# Designing a nanobody against a DUF6146 family protein

The target, a DUF6146 family protein from Flavobacteriaceae: MKKWHWYLYMIFFGMMGCVAQTKTGADKSATKIENGKVTLSNPDLEYEVIIMDNGFERWFNTNRMPKGHYSIDYLENKNRRWVQQWNAKALQPNSGIDYTIDYNNQTHYGYEVNYMLYHYLLYYQRMNNLKLD

The starting nanobody, numbered sequentially along its chain: QVQLQESGGGLVQAGGSLRLSCAVSGSILRIGIMGWYRQAPGKQREFVASIAGGIILIYRDSVKGRFTISRDNAKNTVYLQMNSLKPEDTAVYYCNAGNKLPLLPSSAPDYWGQGTQVTVSS

Here is the predicted structure of the unmutated complex.
């Protein structure tokens, strides 16, 4: 009786713990900085983004905040606001911006995408004396 | 309207190289993004590569390191240099253009070419 009750508890606890813990998998995105470029990859999405900007690669290396310094909520809120202004400027003929950014407010792109986008938009503002606020 | 003209397709042996070109013509004033999709027989069309602002490059993982996208802004022409070609690269390659940078490859481009056949024999 006593061993049988322990067996049931261990099975039940194991199933609940396994389901909950397996659902919390880490963001599989990765960032690589090398040879004048910054590369973001995500194996679940089967694509890779490469920023071929020597200025950004150098600036990012020396000016980035450490991952975890900003919360994901902070980064998402900042990127949504900055992308809104970026897209508004892209509609203006003399803005120097000739494409919009497809940031869907209902999509959670994850920490790595938001962290990289945040720093790229910050870099762009500084290099072009531009405010996206 | 906007027209996209692909060229450079053909038959090539495995391990070989091809260079695709796509020129944009027509009344579009600003094309910030150009790229390539491909479709093999019996498969869904899939993203291959794109270039935005001349400096943001996006590649499908299966082609990275073998394919290189580039753009001549003066000619509004995008190129796809395809090296180390494999039989699984056999497909119709479609040029595309637009002005919306995708953060996920699911965004549809605004304009499409008619396609150019690439056939890689073993």

All structures and binding effects here are computed predictions, not laboratory measurements.

## CDR2 and the loops around the target's Tyr99

Round 1 puts histidine in place of the binder's Leu57 and asparagine in place of Ile58. Leu57 pairs its backbone with the target's Ile50 and rests on Met52, while Ile58 lies against the target's Tyr47 and Val49. Could you check whether this gives the target a stronger partner than the starting design?

Result: No, a far weaker one is predicted, with no reliable placement on the target. Polar side chains probably suit this hydrophobic strand poorly, though neither substitution is tested alone.

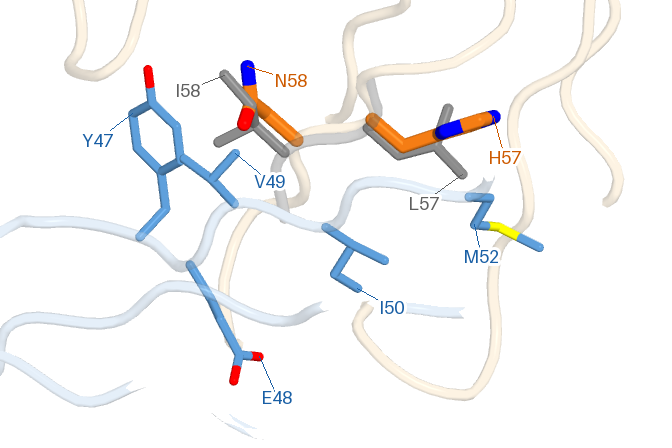
Binder substitutions Leu57 to histidine and Ile58 to asparagine beside the target's Tyr47, Val49, Ile50 and Met52, with old side chains gray, new ones orange and target residues blue. Throughout, dashed lines are the polar contacts of just the one model drawn; the text goes by what most predictions agree on, which may be fewer bonds.

Round 2 tries glycine in place of the binder's Ile55, which makes a backbone hydrogen bond with the target's Met52 and touches Asp53. Does this favour binding or disfavour it?

Result: Neither, the prediction suggests. Glycine gives up the Asp53 contact but keeps the backbone bond, so the side chain seems dispensable.

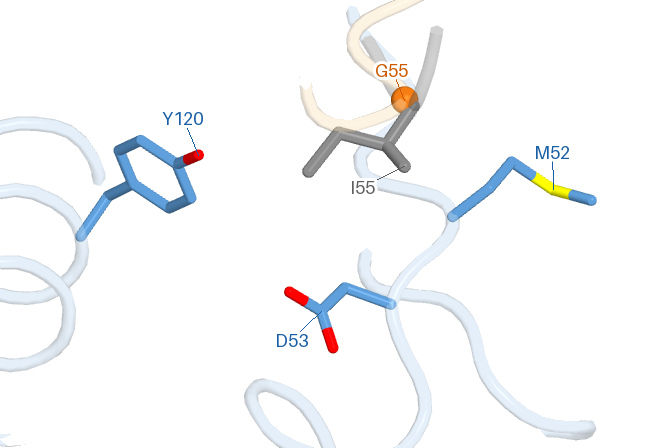
Glycine in place of binder Ile55, near the target's Met52 and Asp53.

In round 3, would tyrosine in place of the binder's Asn99, whose backbone hydrogen-bonds to the target's Thr100, improve, impair or maintain binding?

Result: It likely maintains predicted binding. The bonds persist and the ring meets the target's Leu91, Tyr99 and Thr100, yet the extra contact earns no clear gain.

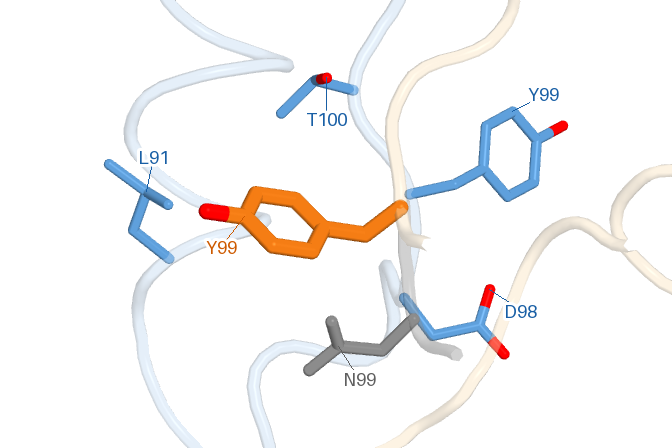
Tyrosine in place of binder Asn99, among the target's Leu91, Tyr99 and Thr100.

Round 4 puts tyrosine in place of the binder's Gly32, which only grazes the target's Asp98 and Tyr99. Would you keep this variant or drop it?

Result: Either way; predicted binding hardly shifts, and the starting design stays. The tyrosine lies against both residues and hydrogen-bonds to Asp98. However, the binder moves, its Arg30 losing bonds to the target's Gln92 and Ile97 and its Ile33 leaving the target's Tyr99. Gains and losses may cancel.

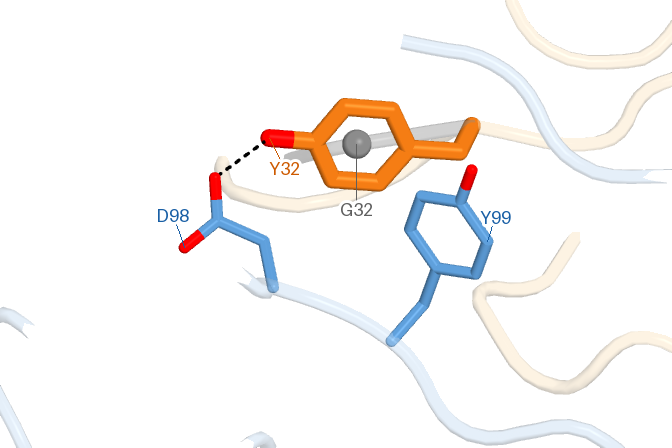
Tyrosine in place of binder Gly32, beside the target's Asp98 and Tyr99.

Round 5 tries proline in place of the binder's Leu57, the backbone partner of the target's Ile50 and a neighbour of Met52. Does the target get a stronger partner than the running best?

Result: No, a much weaker one by prediction, without a dependable bound arrangement. Proline has no backbone amide hydrogen to donate, so it probably disrupts the pairing between strands.

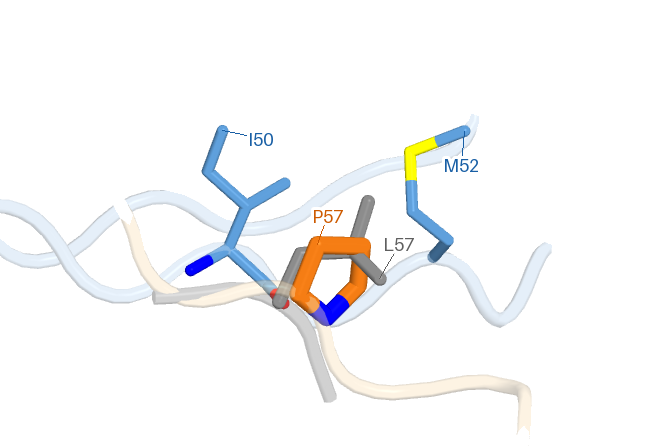
Proline in place of binder Leu57, overlaid on the earlier pose near the target's Ile50 and Met52.

Round 6 puts lysine in place of the binder's Gly53 and valine in place of Ile55. Gly53 brushes the target's Tyr99, while Ile55 bonds to the target's Met52 backbone and touches Asp53. Does the pair favour binding or disfavour it?

Result: It favours predicted binding and becomes the running best. Lys53 forms a salt bridge with the target's Asp98 and lies along Tyr99. Val55 keeps the Met52 bond, while the binder's Arg30 lets go of the target's Gln92 and Ile97. The new charge pairing is a plausible contributor, but the two substitutions are not separated.

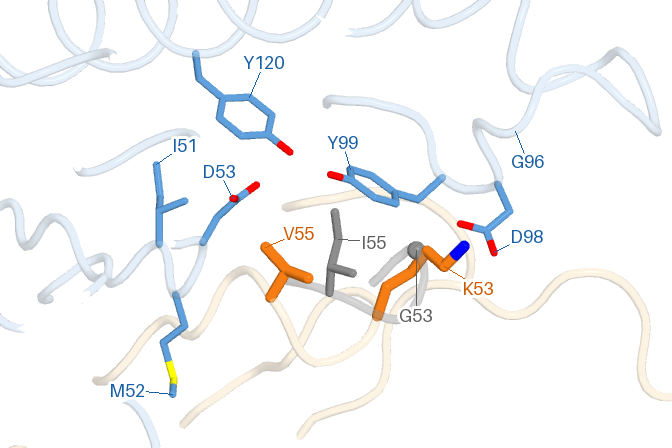
Binder substitutions Gly53 to lysine and Ile55 to valine, with the target's Met52, Asp53, Asp98 and Tyr99.

For round 7, estimate whether proline in place of the binder's Ile58, which covers the target's Tyr47 and Val49, improves, impairs or maintains binding.

Result: It likely impairs binding severely; the model finds no convincing complex. Proline probably both removes the hydrophobic cover and distorts the strand between binder residues 57 and 59, whose backbones pair with the target.

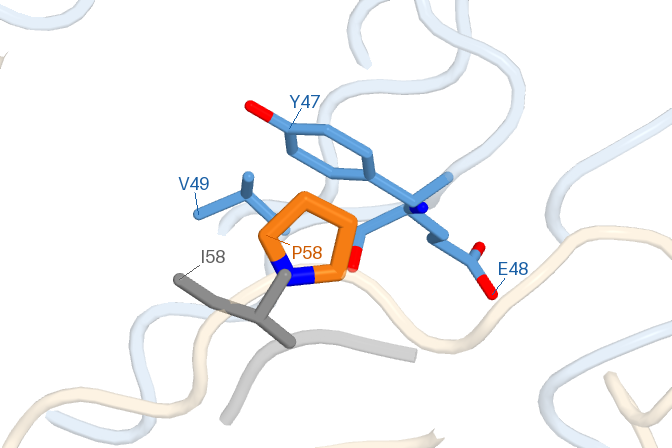
Proline in place of binder Ile58, overlaid on the earlier pose near the target's Tyr47 and Val49.

## CDR3 and its neighbouring loops

Round 8 puts aspartate in place of the binder's Ile33, which touches the target's Tyr99, and asparagine in place of Leu104, which touches the target's Leu45 and Tyr109. Keep the variant or drop it?

Result: Drop it; predicted binding suffers. Asp33 has no lasting contact, and the new asparagine only skims the target's Asp102. The binder shifts, loosening the hold of its Lys100 and Leu103. Either loss of a hydrophobic side chain could be responsible.

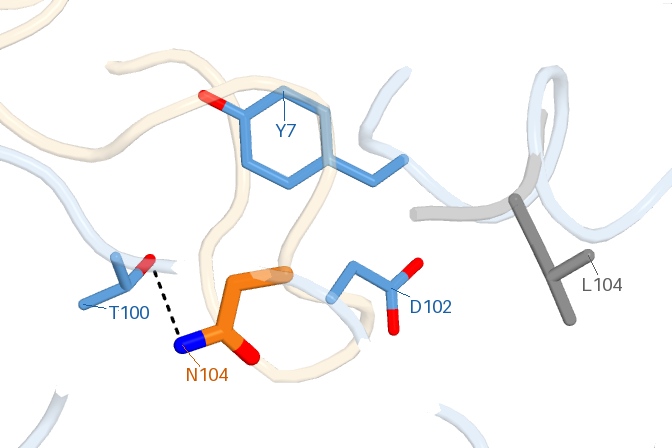
Asparagine in place of binder Leu104 near the target's Thr100 and Asp102, with the earlier binder overlaid on the new pose.

Round 9 tries glycine in place of the binder's Leu104 and leucine in place of Pro105. Leu104 rests on the target's Leu45 and Tyr109, and Pro105 on the target's Tyr47. Could you check whether this makes a stronger partner than the running best?

Result: Yes, a far stronger one is predicted, and both substitutions carry forward. Leu105 retains the Tyr47 contact. The backbones of binder residues 103 to 105 now hydrogen-bond to the target's Asp102, and those of 103 and 104 to Tyr109. Adding a flexible glycine and removing a rigid proline may together let the loop settle into this network.

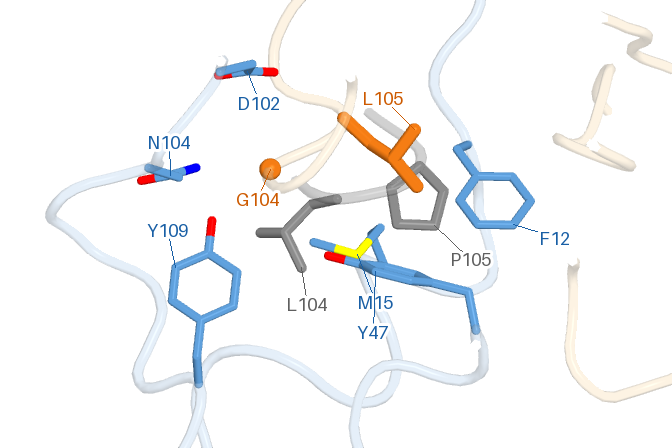
Binder substitutions Leu104 to glycine and Pro105 to leucine by the target's Tyr47, Asp102 and Tyr109, with the earlier binder overlaid on the new pose.

Round 10 puts arginine in place of the binder's Asn99, which bonds to the target's Thr100 and now also touches Tyr99. Does this favour binding or disfavour it?

Result: It disfavours predicted binding. Arginine keeps the Thr100 bonds and reaches the backbone of the target's Ala90, but leaves Tyr99. Further along, binder residues 103 to 105 lose backbone bonds to the target's Asp102, which may be the real cost.

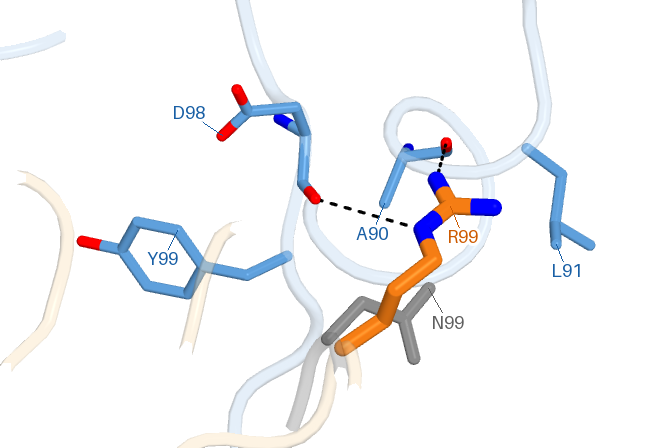
Arginine in place of binder Asn99, near the target's Ala90, Asp98 and Tyr99.

Round 11 tries alanine in place of the binder's Leu57, which sits on the target's Ile50 and Met52, and aspartate in place of Ile58, which sits on the target's Tyr47 and Val49. Would binding improve, decline or hold?

Result: It likely declines sharply, with no trustworthy complex predicted. Alanine offers little hydrophobic surface, and aspartate brings a charge to a largely nonpolar patch. Either could undermine the strand pairing.

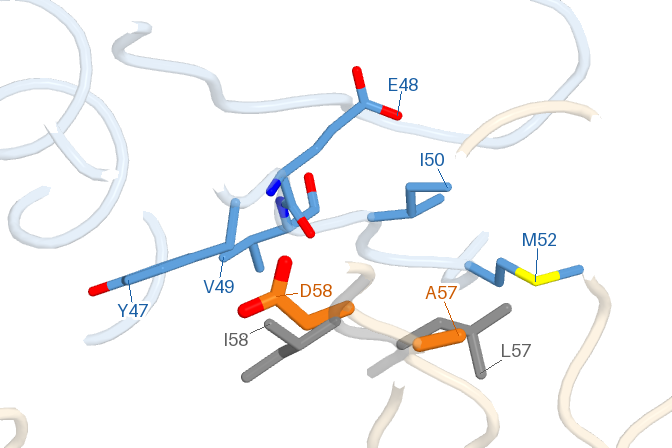
Binder substitutions Leu57 to alanine and Ile58 to aspartate, overlaid on the earlier pose along the target's Tyr47 to Met52.

## Around the target's Asp98 and Asp102

Round 12 puts asparagine in place of the binder's Gly32, which at this point has no consistent target contact. Would you keep it or drop it?

Result: Keep it; predicted binding improves, making this the running best. Asn32 hydrogen-bonds to the backbone of the target's Asp98 and rests on Tyr99. Elsewhere, the binder's Ser106 gains a bond to the target's Asn104, and its Arg30 loses one to Ala90. A compact polar side chain may fit here more easily than tyrosine, though that was tried in an earlier design.

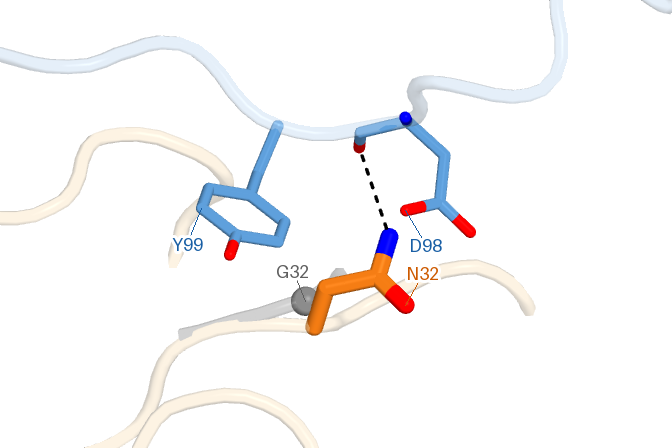
Asparagine in place of binder Gly32, beside the target's Asp98 and Tyr99.

Round 13 combines asparagine in place of the binder's Gly54, which makes no regular contact, with arginine in place of Asn99, which meets the target's Tyr99 and Thr100. Is this a stronger partner than the running best?

Result: No, a far weaker one is expected. Asn54 scarcely reaches the target's Met52, and Arg99 keeps the Thr100 bonds but leaves Tyr99. The binder's Leu103 and Leu105 lose bonds to the target's Asp102, and Ser106 its bond to Asn104. The CDR2 turn may also prefer glycine, but that substitution is not isolated.

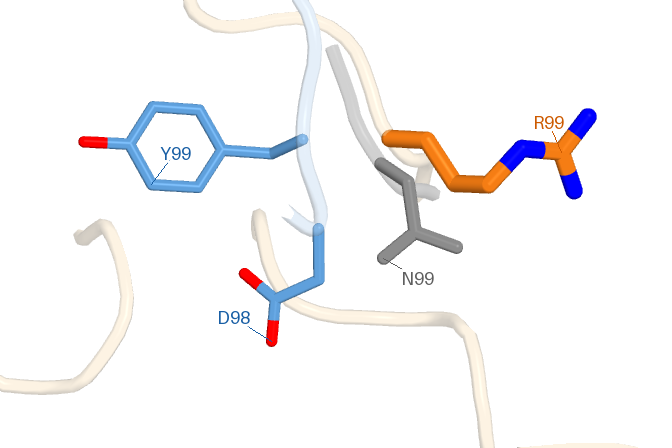
Arginine in place of binder Asn99, beside the target's Asp98 and Tyr99.

In round 14, does leucine in place of the binder's Pro102, which lightly touches the target's Asp102, favour binding or disfavour it?

Result: It disfavours binding in the model. Leucine makes fuller contact with Asp102, but the binder's Leu103 and Gly104 lose backbone bonds to that residue, and Leu103 its bond to the target's Tyr109. This proline probably holds the loop in shape.

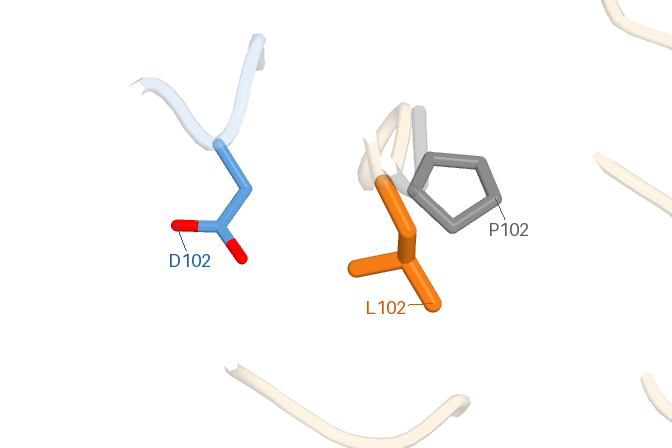
Leucine in place of binder Pro102 by the target's Asp102, with the earlier binder overlaid on the new pose.

Round 15 puts arginine in place of the binder's Asn99, a partner of the target's Tyr99 and Thr100, and threonine in place of Lys100, which leans on the target's Asp102. Does this improve, impair or maintain binding?

Result: It likely maintains predicted binding, and the running best stays. Arginine keeps its backbone bonds, while the new threonine hydrogen-bonds to the target's Thr100 and still touches Asp102. This time the network around Asp102 survives, suggesting that arginine's cost depends on its neighbours.

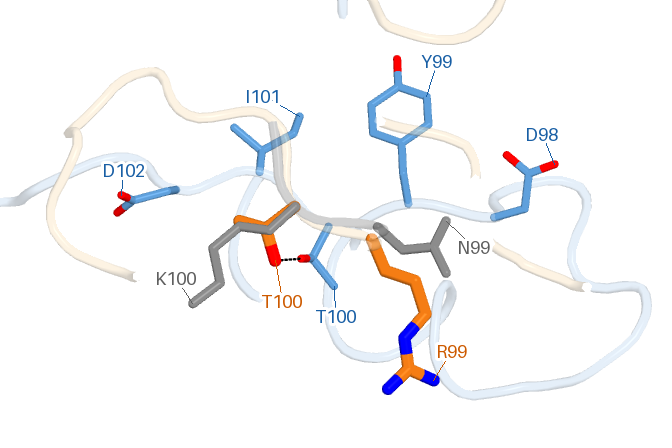
Binder substitutions Asn99 to arginine and Lys100 to threonine, along the target's Asp98 to Asp102.

Round 16 tries glutamate in place of the binder's Gly104, whose backbone bonds to the target's Asp102 and Tyr109, and glycine in place of Asp110, which has no stable target contact. Keep or drop?

Result: Drop it; predicted binding suffers heavily. Glu104 touches the target's Asn104 and hydrogen-bonds to Thr107 and Tyr109, but binder residues 103 to 105 lose their backbone bonds to Asp102. An acid may sit badly so near that aspartate. Gly110 stays clear of the target, though it could affect the loop's shape.

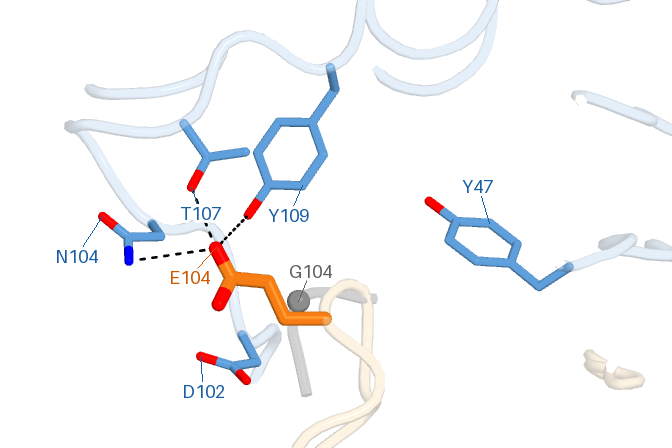
Glutamate in place of binder Gly104, among the target's Asp102, Asn104, Thr107 and Tyr109.

For round 17, could you check whether valine in place of the binder's Ile33, which lies against the target's Tyr99, makes a stronger partner?

Result: No, an equivalent one is predicted, so isoleucine stays. Valine reaches the same ring, suggesting that a slightly smaller hydrophobic side chain suffices.

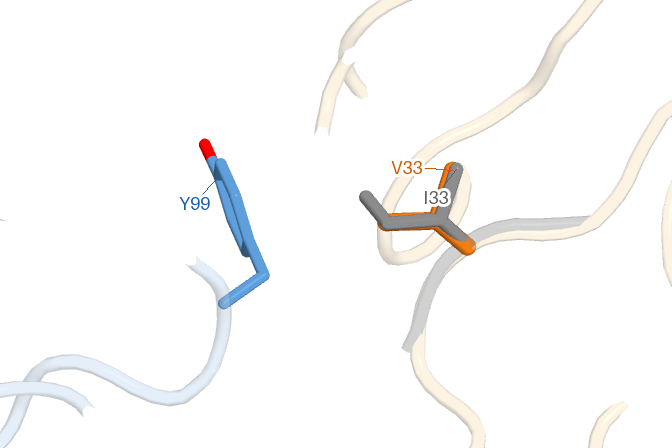
Valine in place of binder Ile33 by the target's Tyr99, with the earlier binder overlaid on the new pose.

Round 18 puts serine in place of the binder's Asn99, which meets the target's Tyr99 and Thr100, and tyrosine in place of Ser106, which hydrogen-bonds to the target's Asp102 and Asn104. Does this favour binding or disfavour it?

Result: It strongly disfavours predicted binding. Ser99 preserves the old contacts, but Tyr106 finds no lasting partner, and the binder's Leu103 and Gly104 lose backbone bonds to the target's Asp102. The bulky ring may unsettle the loop, although serine's share is unknown.

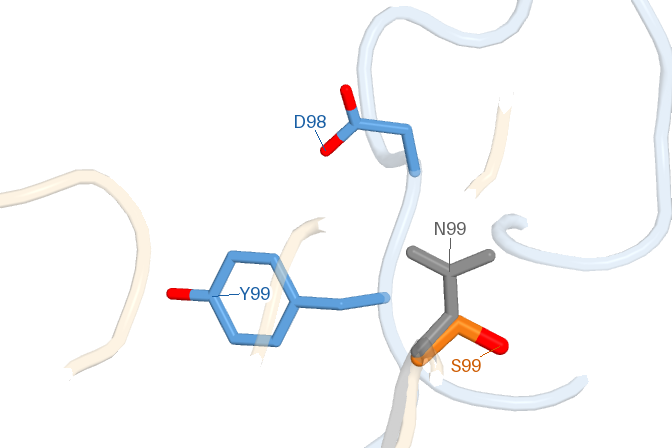
Serine in place of binder Asn99, near the target's Asp98 and Tyr99.

## What this target wants

The overall best design comes from round 12 and carries Asn32, Lys53, Val55, Gly104 and Leu105. It is predicted to bind far better than the start, through a confidently modelled interface.

Its sequence: QVQLQESGGGLVQAGGSLRLSCAVSGSILRINIMGWYRQAPGKQREFVASIAKGVILIYRDSVKGRFTISRDNAKNTVYLQMNSLKPEDTAVYYCNAGNKLPLGLSSAPDYWGQGTQVTVSS

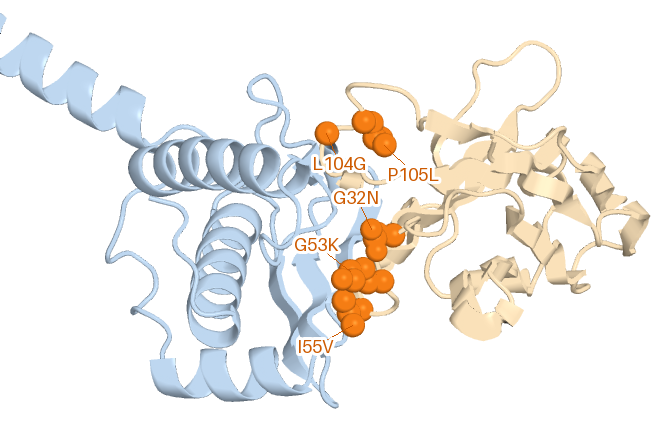
The whole final complex, with the target pale blue, the binder pale orange and side chains that differ from the start as orange spheres.

Along the target's Glu46 to Met52, the predictions favour backbone pairing through binder residues 55, 57, 59 and 61, with sizeable hydrophobic side chains at 57 and 58. The binder's Arg60 and Lys64 supply positive partners for the target's Glu46 and Glu48. Position 55 needs little side chain.

Around the target's Asp98 and Tyr99, they favour a compact hydrogen-bonding residue at binder position 32, isoleucine or valine at 33, and lysine at 53 alongside Val55.

At the target's Asp102 and Tyr109, they favour a CDR3 that presents its backbone, with Pro102, Gly104 together with Leu105, and the small polar Ser106. The binder's Leu101 and Leu103 add hydrophobic contact with the target's Ile101.

The predictions argue against proline at binder position 57 or 58, against making that pair small or polar, and against arginine alone at 99. They also discourage new side-chain contacts that come at the expense of CDR3's backbone bonds to the target's Asp102.